Designing an antibody Fv against a MoaD/ThiS family protein

The target is a MoaD/ThiS family protein from a Spirochaetaceae bacterium, or possibly one domain of it. The site spans several strands and their neighboring helical and loop segments, where phenylalanine and methionine side chains lie among charged and polar ones.

Target sequence: MTVKFFATLKLKLGVASVEVDAEPGLSVGQAIKRAEQSTGRSFWSEIFDQQGKTFPGGMVLLDGANIAHQNGVDTPVGDAETISVFPPAGGG

Starting Fv: VH: EVQLVESGGGLVQPGRSLRLSCTTSGFTFSDYHISWFRQAPGKGLEWVGFIRKKARGGTAEYAAFVKGRFTISRDDSRSIAYLQMTSLKPEDTAVYYCSREDDYYDGFAYWGQGTLVTVSS VL: DILMTQTPLSLSVTPGQPASISCKSSQSFSESNAYLLLYWYLQKPGQSPQLLIYELSDLVSGVPERFSGSGSGTDFTLKIRRVEAEDVGVYYCMQQLRRPPTFGQGTKVEIK

Computed backbone of the complex, before any changes:
């Protein structure tokens, strides 16, 4: 499955996306951890607070559906093809 | 240099079939999805469907209006994508484009020149 | 499907004057920064579509600084600060929030 990075995250990581292995029942949070391993760079704390919720102004989409309206980081990836990661828009 | 070249367009009668080719070069074809778009004369752009890259099984999806009549396929050994159109209707008259997303912009940044399909009695 | 509606459909501009093109979506992009999934294209006469703007407001490399994009919610705008002869063509907004990707009907920009 593809993990895509948007806005300032794309610049920070130096790549626009990575491919990660995904299996049935893998959670979005676990897929993002695999993306961190693939890039060799940590970005979890820029997206999620200490309780695993996205910061205001940011979001994570699973095939276009916001995980905040599902089970958050525990949302299963299922047959989805893409996770899109948007950091909070306020650079200031 | 990334290139896509569409071919196979022409004049066909309603109800007939036509196969379009998208010949690519300058990138590792098997690593990319390929989308087909069309543009009726004097009209806007419309997504027809796409075929997934090899790592995603090379499966296709289609816009609702073409379901059941069009088939998208790919030949990774030749770096060619195909659009097989059957049961053609006059409303399928359009310039057909193939396109690839850009890795950074995540938009459809690479397009062929298009090939005209005219469906007319 | 998300319907993208552009206004005006045609625009005749004196060279050096500004142009403004509106794009309105049938579904809101107001959740967080979903508006980053909005793009602008230019199709010059006789050419294939050309990506101009990605992530709402960022210019593709080589696109002149006179172009800018903005918006939120359902309302998006492309502006050309001073139109030049090479800017002639049809401009499209496009969304990738949900499959299928959909385009506006286009805005034809002509020089007066």
């Amino acid at each position: 499955m593809t993990v895509k990075f948007f806005a300032t995250l794309k610049l920070k990581l130096g790549v626009a996306s990575v491919e990660v292995d995904a299996e049935p029942g893998l959670s979005v949070g676990q897929a993002i951890k695999r993306a961190e391993q693939s890039t060799g760079r940590s970005f979890w704390s820029e997206i999620f607070d200490q309780q695993g919720k996205t910061f205001p102004g940011g979001m994570v989409l699973l095939d276009g559906a916001n995980i905040a309206h599902q089970n958050g980081v525990d949302t299963p990836v299922g047959d989805a093809e893409t996770i899109s990661v948007f950091p909070p828009a306020g650079g200031g | 240099e990334v290139q896509l070249v569409e071919s196979g367009g022409g004049l066909v009668q309603p109800g007939r079939s036509l196969r379009l080719s998208c010949t690519t070069s300058g990138f590792t074809f098997s690593d990319y999805h390929i989308s087909w778009f069309r543009q009726a004369p004097g009209k806007g752009l419309e997504w027809v469907g796409f075929i997934r890259k090899k790592a995603r099984g090379g499966t296709a999806e289609y816009a609702a209006f073409v379901k059941g009549r069009f088939t998208i396929s790919r030949d990774d050994s030749r770096s060619i994508a195909y659009l097989q159109m059957t049961s053609l209707k006059p409303e399928d008259t359009a310039v057909y484009y193939c396109s690839r997303e850009d890795d950074y912009y995540d938009g459809f940044a690479y397009w062929g020149q298009g090939t005209l399909v005219t469906v007319s009695s | 499907d998300i319907l993208m509606t552009q206004t005006p459909l045609s625009l005749s501009v004196t060279p050096g004057q500004p142009a403004s093109i509106s794009c309105k979506s049938s579904q809101s992009f107001s959740e967080s920064n979903a508006y980053l999934l909005l793009y602008w294209y230019l199709q010059k006469p006789g050419q294939s579509p050309q990506l101009l703007i990605y992530e709402l407001s960022d210019l593709v490399s080589g696109v002149p600084e006179r172009f800018s994009g903005s918006g939120s919610g359902t309302d998006f705008t492309l502006k050309i600060r001073r139109v030049e002869a090479e800017d002639v063509g049809v401009y499209y907004c496009m969304q990738q929030l949900r499959r299928p990707p959909t385009f506006g009907q286009g805005t034809k920009v002509e020089i007066k």

Every structure and binding outcome here comes from prediction, and none has been measured. Antibody residues carry H: for the heavy chain or L: for the light chain, while target residues have no prefix. Numbering runs sequentially along each chain. Each variant is made from, and compared with, the best design so far, called the template.

1. The first variant has tryptophan in place of H:Tyr104, a CDR-H3 residue that rests against Lys10 and hydrogen bonds to it through its own backbone. Relative to the template, predicted binding deteriorates sharply. No reliable pose emerges, so the new contacts are unknown. The larger indole may not fit where tyrosine does, and tyrosine stays.

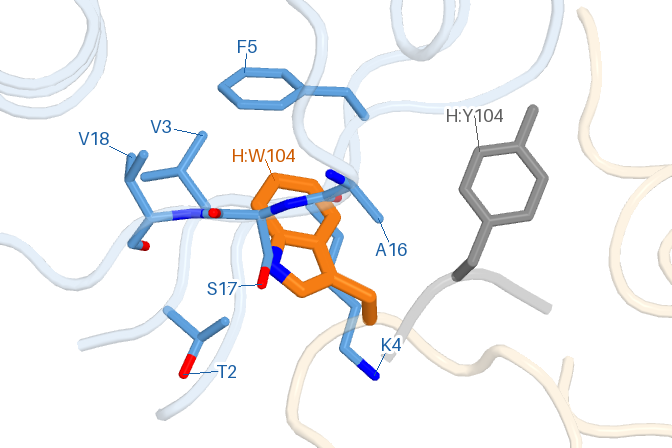
Tryptophan in place of H:Tyr104, overlaid on the template's pose near Thr2 to Phe5 and Ala16 to Val18, with the old side chain gray, the new one orange and the target's residues blue. Throughout, dashed lines are the polar contacts of just the one model drawn; a bond that most other predictions lack is treated as absent in the text.

2. Aspartate in place of L:Glu31 shortens a CDR-L1 side chain that touches and hydrogen bonds to Asn66 and His69. Computed affinity stands about level with the template's. Aspartate keeps Asn66 and meets Met59 but loses His69; the H:Glu101 salt bridge to Lys4 and the L:Ser32 contact with Met59 also go. A shorter acid appears tolerable, but the template is unchanged.

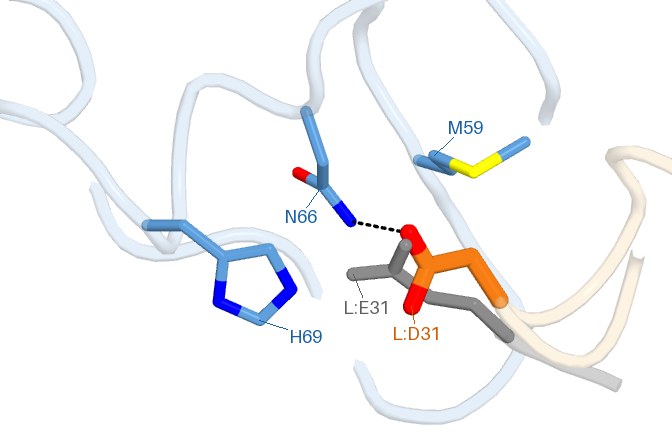
Aspartate in place of L:Glu31, with Met59, Asn66 and His69.

3. Glutamine in place of L:Asn33 lengthens a CDR-L1 amide that lies against Phe86 and hydrogen bonds to the backbones of Gly57 and Pro87. The complex is expected to form about as readily. Glutamine retains Phe86 and Pro87 and exchanges the Gly57 bond for contact with Ala89, apparently an even trade. Asparagine remains.

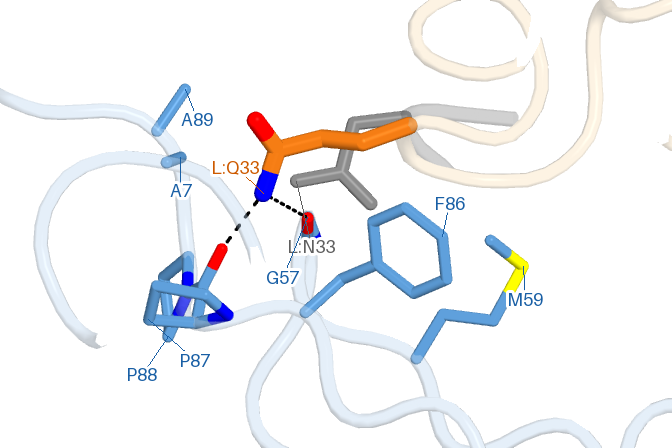
Glutamine in place of L:Asn33, with Gly57, Phe86, Pro87 and Ala89.

4. In CDR-H2, arginine goes in place of H:Lys53, which forms a salt bridge with Glu19. Modelled binding is essentially unchanged. Arginine makes the same bridge, suggesting that either positive side chain serves. The template keeps lysine.

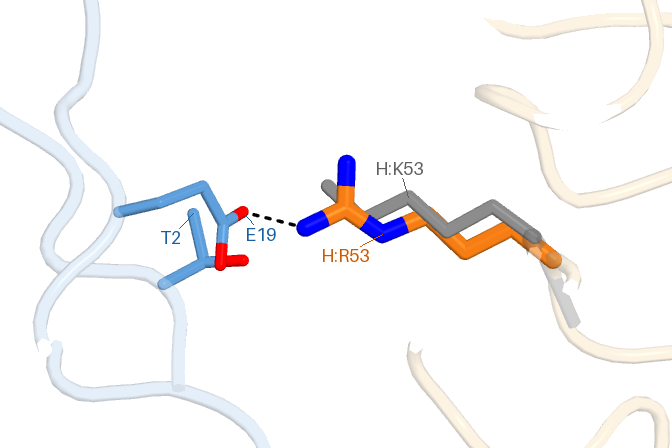
Arginine in place of H:Lys53, with Thr2 and Glu19.

5. Lysine in place of L:Gln96 adds charge at a CDR-L3 position with no consistent target contact. Predicted affinity stands above the template's, and the substitution is carried forward. The lysine lies near the similarly charged Lys4, which loses its salt bridge with H:Glu101 and its packing against H:Asp106. These contacts do not explain the gain.

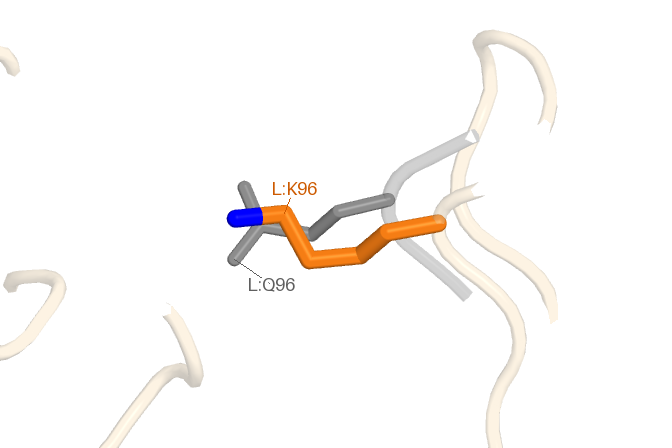
Lysine in place of L:Gln96, with no target residue near enough to draw.

6. Valine in place of L:Asp58 removes a CDR-L2 charge that has no lasting contact with the target. The complex is predicted to form more readily, and this variant becomes the template. Valine makes no steady contact either, and H:Glu61 sits close to the like-charged Glu81, so the interface offers no clear reason.

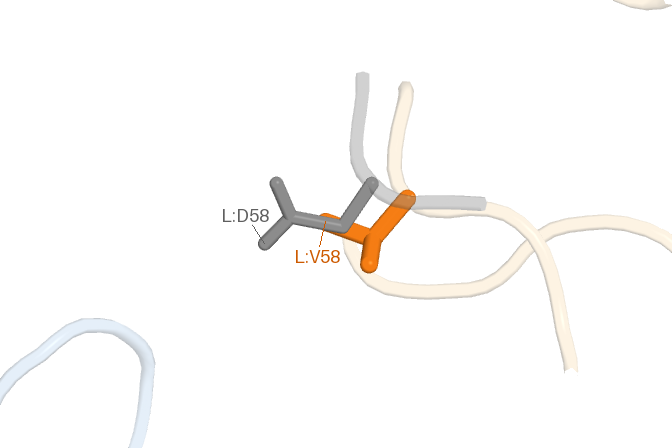
Valine in place of L:Asp58, with no target residue within drawing range.

7. Lysine in place of L:Glu31 reverses the charge of the residue bonded to Asn66 and His69. Relative to the template, computed binding deteriorates. Lysine finds no stable partner and L:Ser32 loses its bond to the Gly58 backbone, although H:Tyr104 gains contact with Leu11. Since aspartate is tolerated, the position probably needs an acid's ability to accept hydrogen bonds, which lysine's side chain lacks. Glutamate stays.

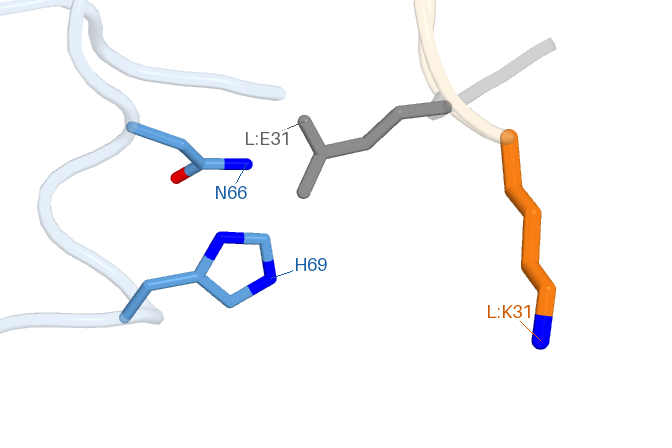
Lysine in place of L:Glu31, with Asn66 and His69.

8. This variant combines valine in place of L:Ser32 with glutamate in place of L:Lys96. The serine touches Gly57 and Met59 and bonds to the Gly58 backbone; the lysine lies near Lys4. Predicted affinity falls far below the template's, and neither substitution is kept. There is no dependable pose to inspect. Crowding by the branched valine, the charge reversal or both could be responsible.

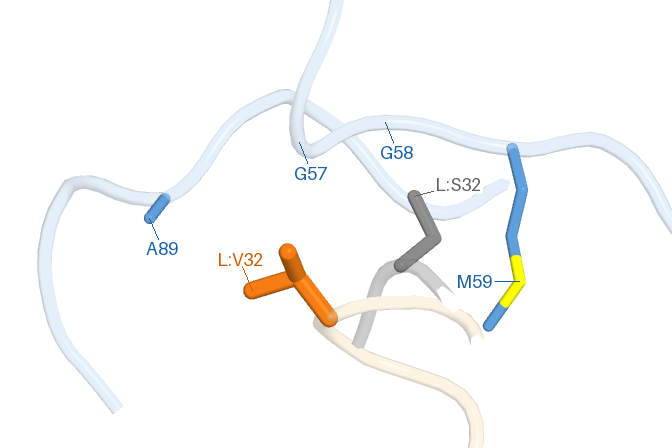
Valine in place of L:Ser32, with Gly57, Gly58, Met59 and Ala89.

9. Glutamate in place of H:Tyr104 puts an acid where a ring lies against Lys10. The complex is expected to form much less readily, so tyrosine stays. The backbone hydrogen bond survives, but the packing disappears and no salt bridge replaces it. Together with the tryptophan result, this suggests that tyrosine's particular fit matters more than opposite charge or aromatic bulk.

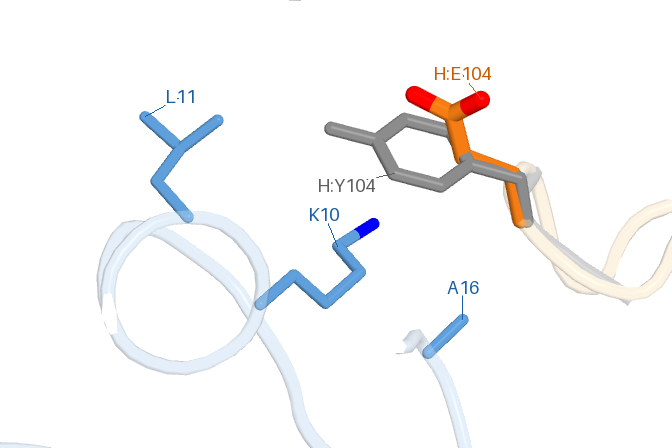
Glutamate in place of H:Tyr104, with Lys10, Leu11 and Ala16.

10. Leucine in place of L:Ser32 comes with isoleucine in place of L:Leu97. The serine contacts Gly57 through Met59, while L:Leu97, in CDR-L3, only grazes Leu61 and Gly64. Predicted binding deteriorates, and the template stands. L:Leu32 merely brushes Met59 and Asn66, L:Ile97 brushes Gly64, and L:Glu31 loses its bonds to Asn66 and His69. A bulkier residue may displace CDR-L1, though the two substitutions cannot be separated.

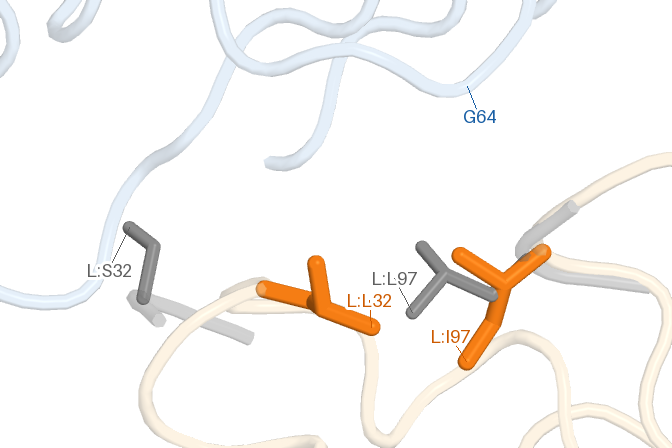
Leucine in place of L:Ser32 and isoleucine in place of L:Leu97, with Gly64 and the template overlaid on the variant's pose.

11. Here threonine goes in place of H:Asp106, alanine in place of L:Leu36 and glutamine in place of L:Glu55. In CDR-H3, the aspartate pairs with Lys4 and touches Phe6; in CDR-L1, the leucine rests on Phe86. The CDR-L2 glutamate pairs with Lys10, touches Phe6 and bonds to the Ala7 backbone. Computed affinity stands far below the template's, and all three are dropped. No trustworthy pose results. Removing two salt-bridging charges and a hydrophobic contact is a plausible cause, with each one's share unknown.

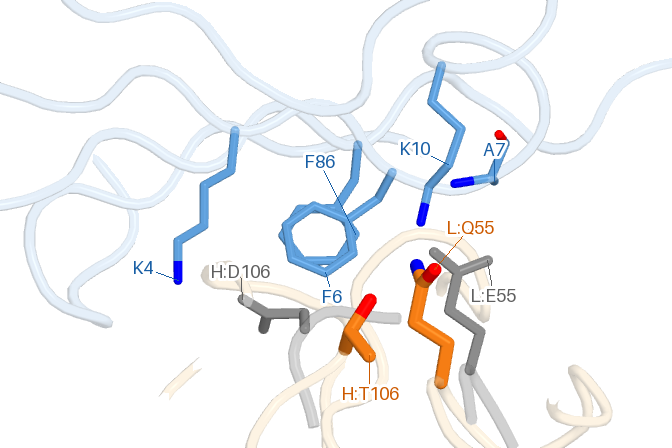
Glutamine in place of L:Glu55 and threonine in place of H:Asp106, overlaid on the template's pose with Lys4, Phe6, Ala7, Lys10 and Phe86.

12. This variant has arginine in place of H:Lys53, aspartate in place of H:Tyr104 and glutamine in place of L:Asn33. The lysine pairs with Glu19, the tyrosine meets Lys10, and the asparagine contacts Gly57, Phe86 and Pro87. The complex is predicted to form far less readily, and the template is retained. The pose is too uncertain to read. Aspartate is the likeliest cause, since the other two substitutions are each tolerated alone in an earlier template, but a combined effect remains possible.

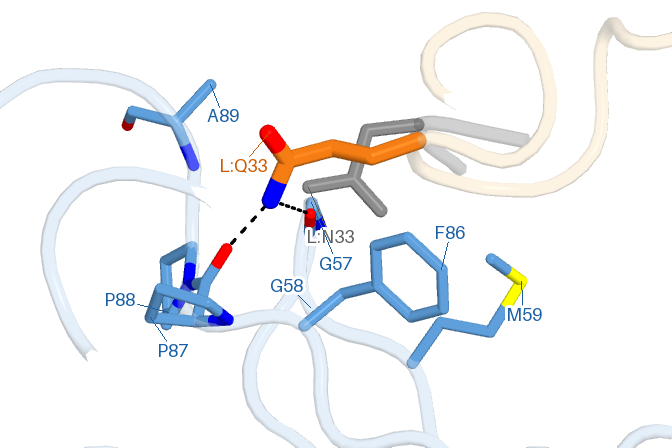
Glutamine in place of L:Asn33, with Gly57 to Met59 and Phe86 to Ala89.

13. Tryptophan in place of L:Glu55 brings a large ring to the position that contacts Phe6, Ala7 and Lys10. Modelled binding deteriorates greatly, with no reliable pose, and glutamate stays. Tryptophan cannot form the salt bridge and may be too bulky for this spot.

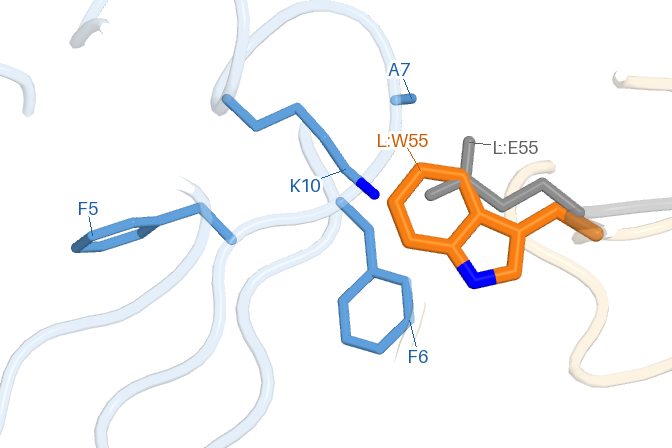
Tryptophan in place of L:Glu55, overlaid on the template's pose with Phe5, Phe6, Ala7 and Lys10.

14. Alanine in place of H:Gly107, valine in place of L:Tyr35 and glycine in place of L:Leu56 alter CDR-H3, CDR-L1 and CDR-L2 at positions without steady target contacts. Predicted affinity stands above the template's, and all three are carried forward. The new residues also lack such contacts, but L:Glu31 now meets Met59 and L:Leu36 meets Phe6, while L:Ser32 lets go of Gly58 and Met59. The loops may settle differently, though no single substitution can take the credit.

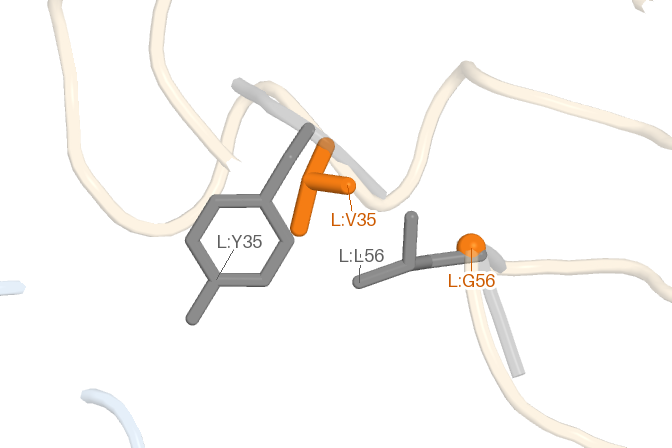
Valine in place of L:Tyr35 and glycine in place of L:Leu56, with no target residue close enough to show.

15. Tyrosine in place of H:Arg56 comes with isoleucine in place of L:Leu97. The CDR-H2 arginine holds Glu81 by packing, a salt bridge and a bond to its backbone; the leucine skims Leu61 and Gly64. The complex is expected to form more readily, and both substitutions are kept. Tyrosine lies against Met1 and Glu81 and hydrogen bonds to Glu19 and to Thr2, including its backbone, while isoleucine settles against Leu61. L:Leu37 gains Met59, but packing is lost between L:Glu31 and Asn66, L:Asn33 and Phe86, and L:Leu36 and Phe6. The new contacts probably outweigh the losses, although neither substitution is tested alone.

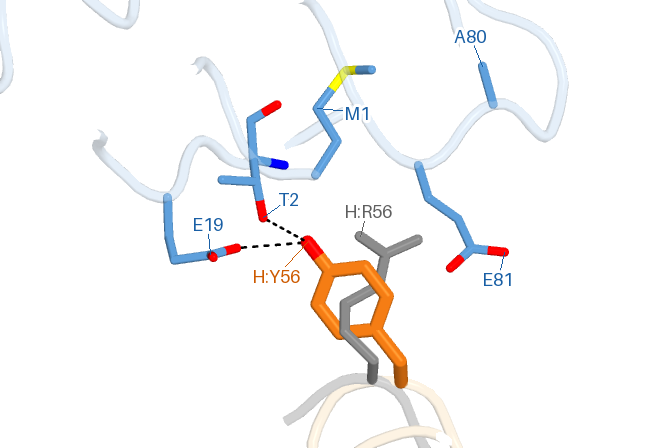
Tyrosine in place of H:Arg56, with Met1, Thr2, Glu19, Ala80 and Glu81.

Variant 15 is the best design overall and is predicted to bind far better than the starting Fv. It carries the new residues H:Tyr56, H:Ala107, L:Val35, L:Gly56, L:Val58, L:Lys96 and L:Ile97.

Final Fv: VH: EVQLVESGGGLVQPGRSLRLSCTTSGFTFSDYHISWFRQAPGKGLEWVGFIRKKAYGGTAEYAAFVKGRFTISRDDSRSIAYLQMTSLKPEDTAVYYCSREDDYYDAFAYWGQGTLVTVSS VL: DILMTQTPLSLSVTPGQPASISCKSSQSFSESNAVLLLYWYLQKPGQSPQLLIYEGSVLVSGVPERFSGSGSGTDFTLKIRRVEAEDVGVYYCMQKIRRPPTFGQGTKVEIK

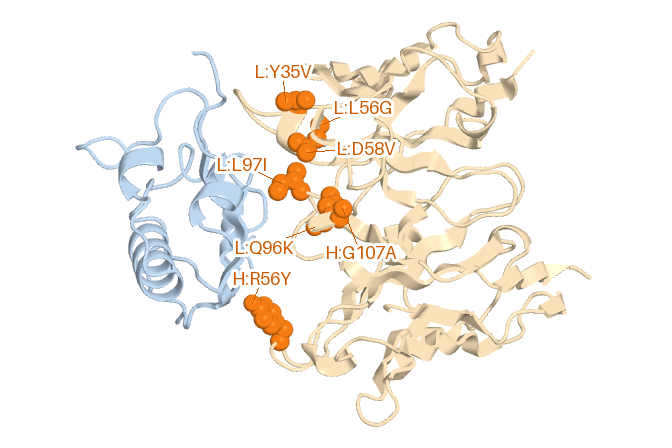
The whole final complex, with the target pale blue, the binder pale orange and side chains that differ from the start as orange spheres.

The predictions favor a binder that meets this target's charges with opposite ones: acids at H:106 and L:55 for Lys4 and Lys10, arginine at H:52 for Glu81, and lysine or arginine at H:53 for Glu19. They also favor tyrosine at H:104 against Lys10, an acid at L:31 toward Asn66 and His69, and an amide at L:33. In the best model, aliphatic side chains at L:36, L:37 and L:97 cover Phe86, Met59 and Leu61, and tyrosine at H:56 reaches Met1, Thr2 and Glu19. L:Lys96, L:Val58 and the trio of H:Ala107, L:Val35 and L:Gly56 improve predicted binding for reasons their own contacts do not reveal.

The predictions disfavor tryptophan or an acid at H:104, lysine at L:31 and tryptophan at L:55. Evidence from combined substitutions also argues, less directly, against larger hydrophobic residues at L:32 and against neutralizing both lysine-facing acids while trimming L:Leu36.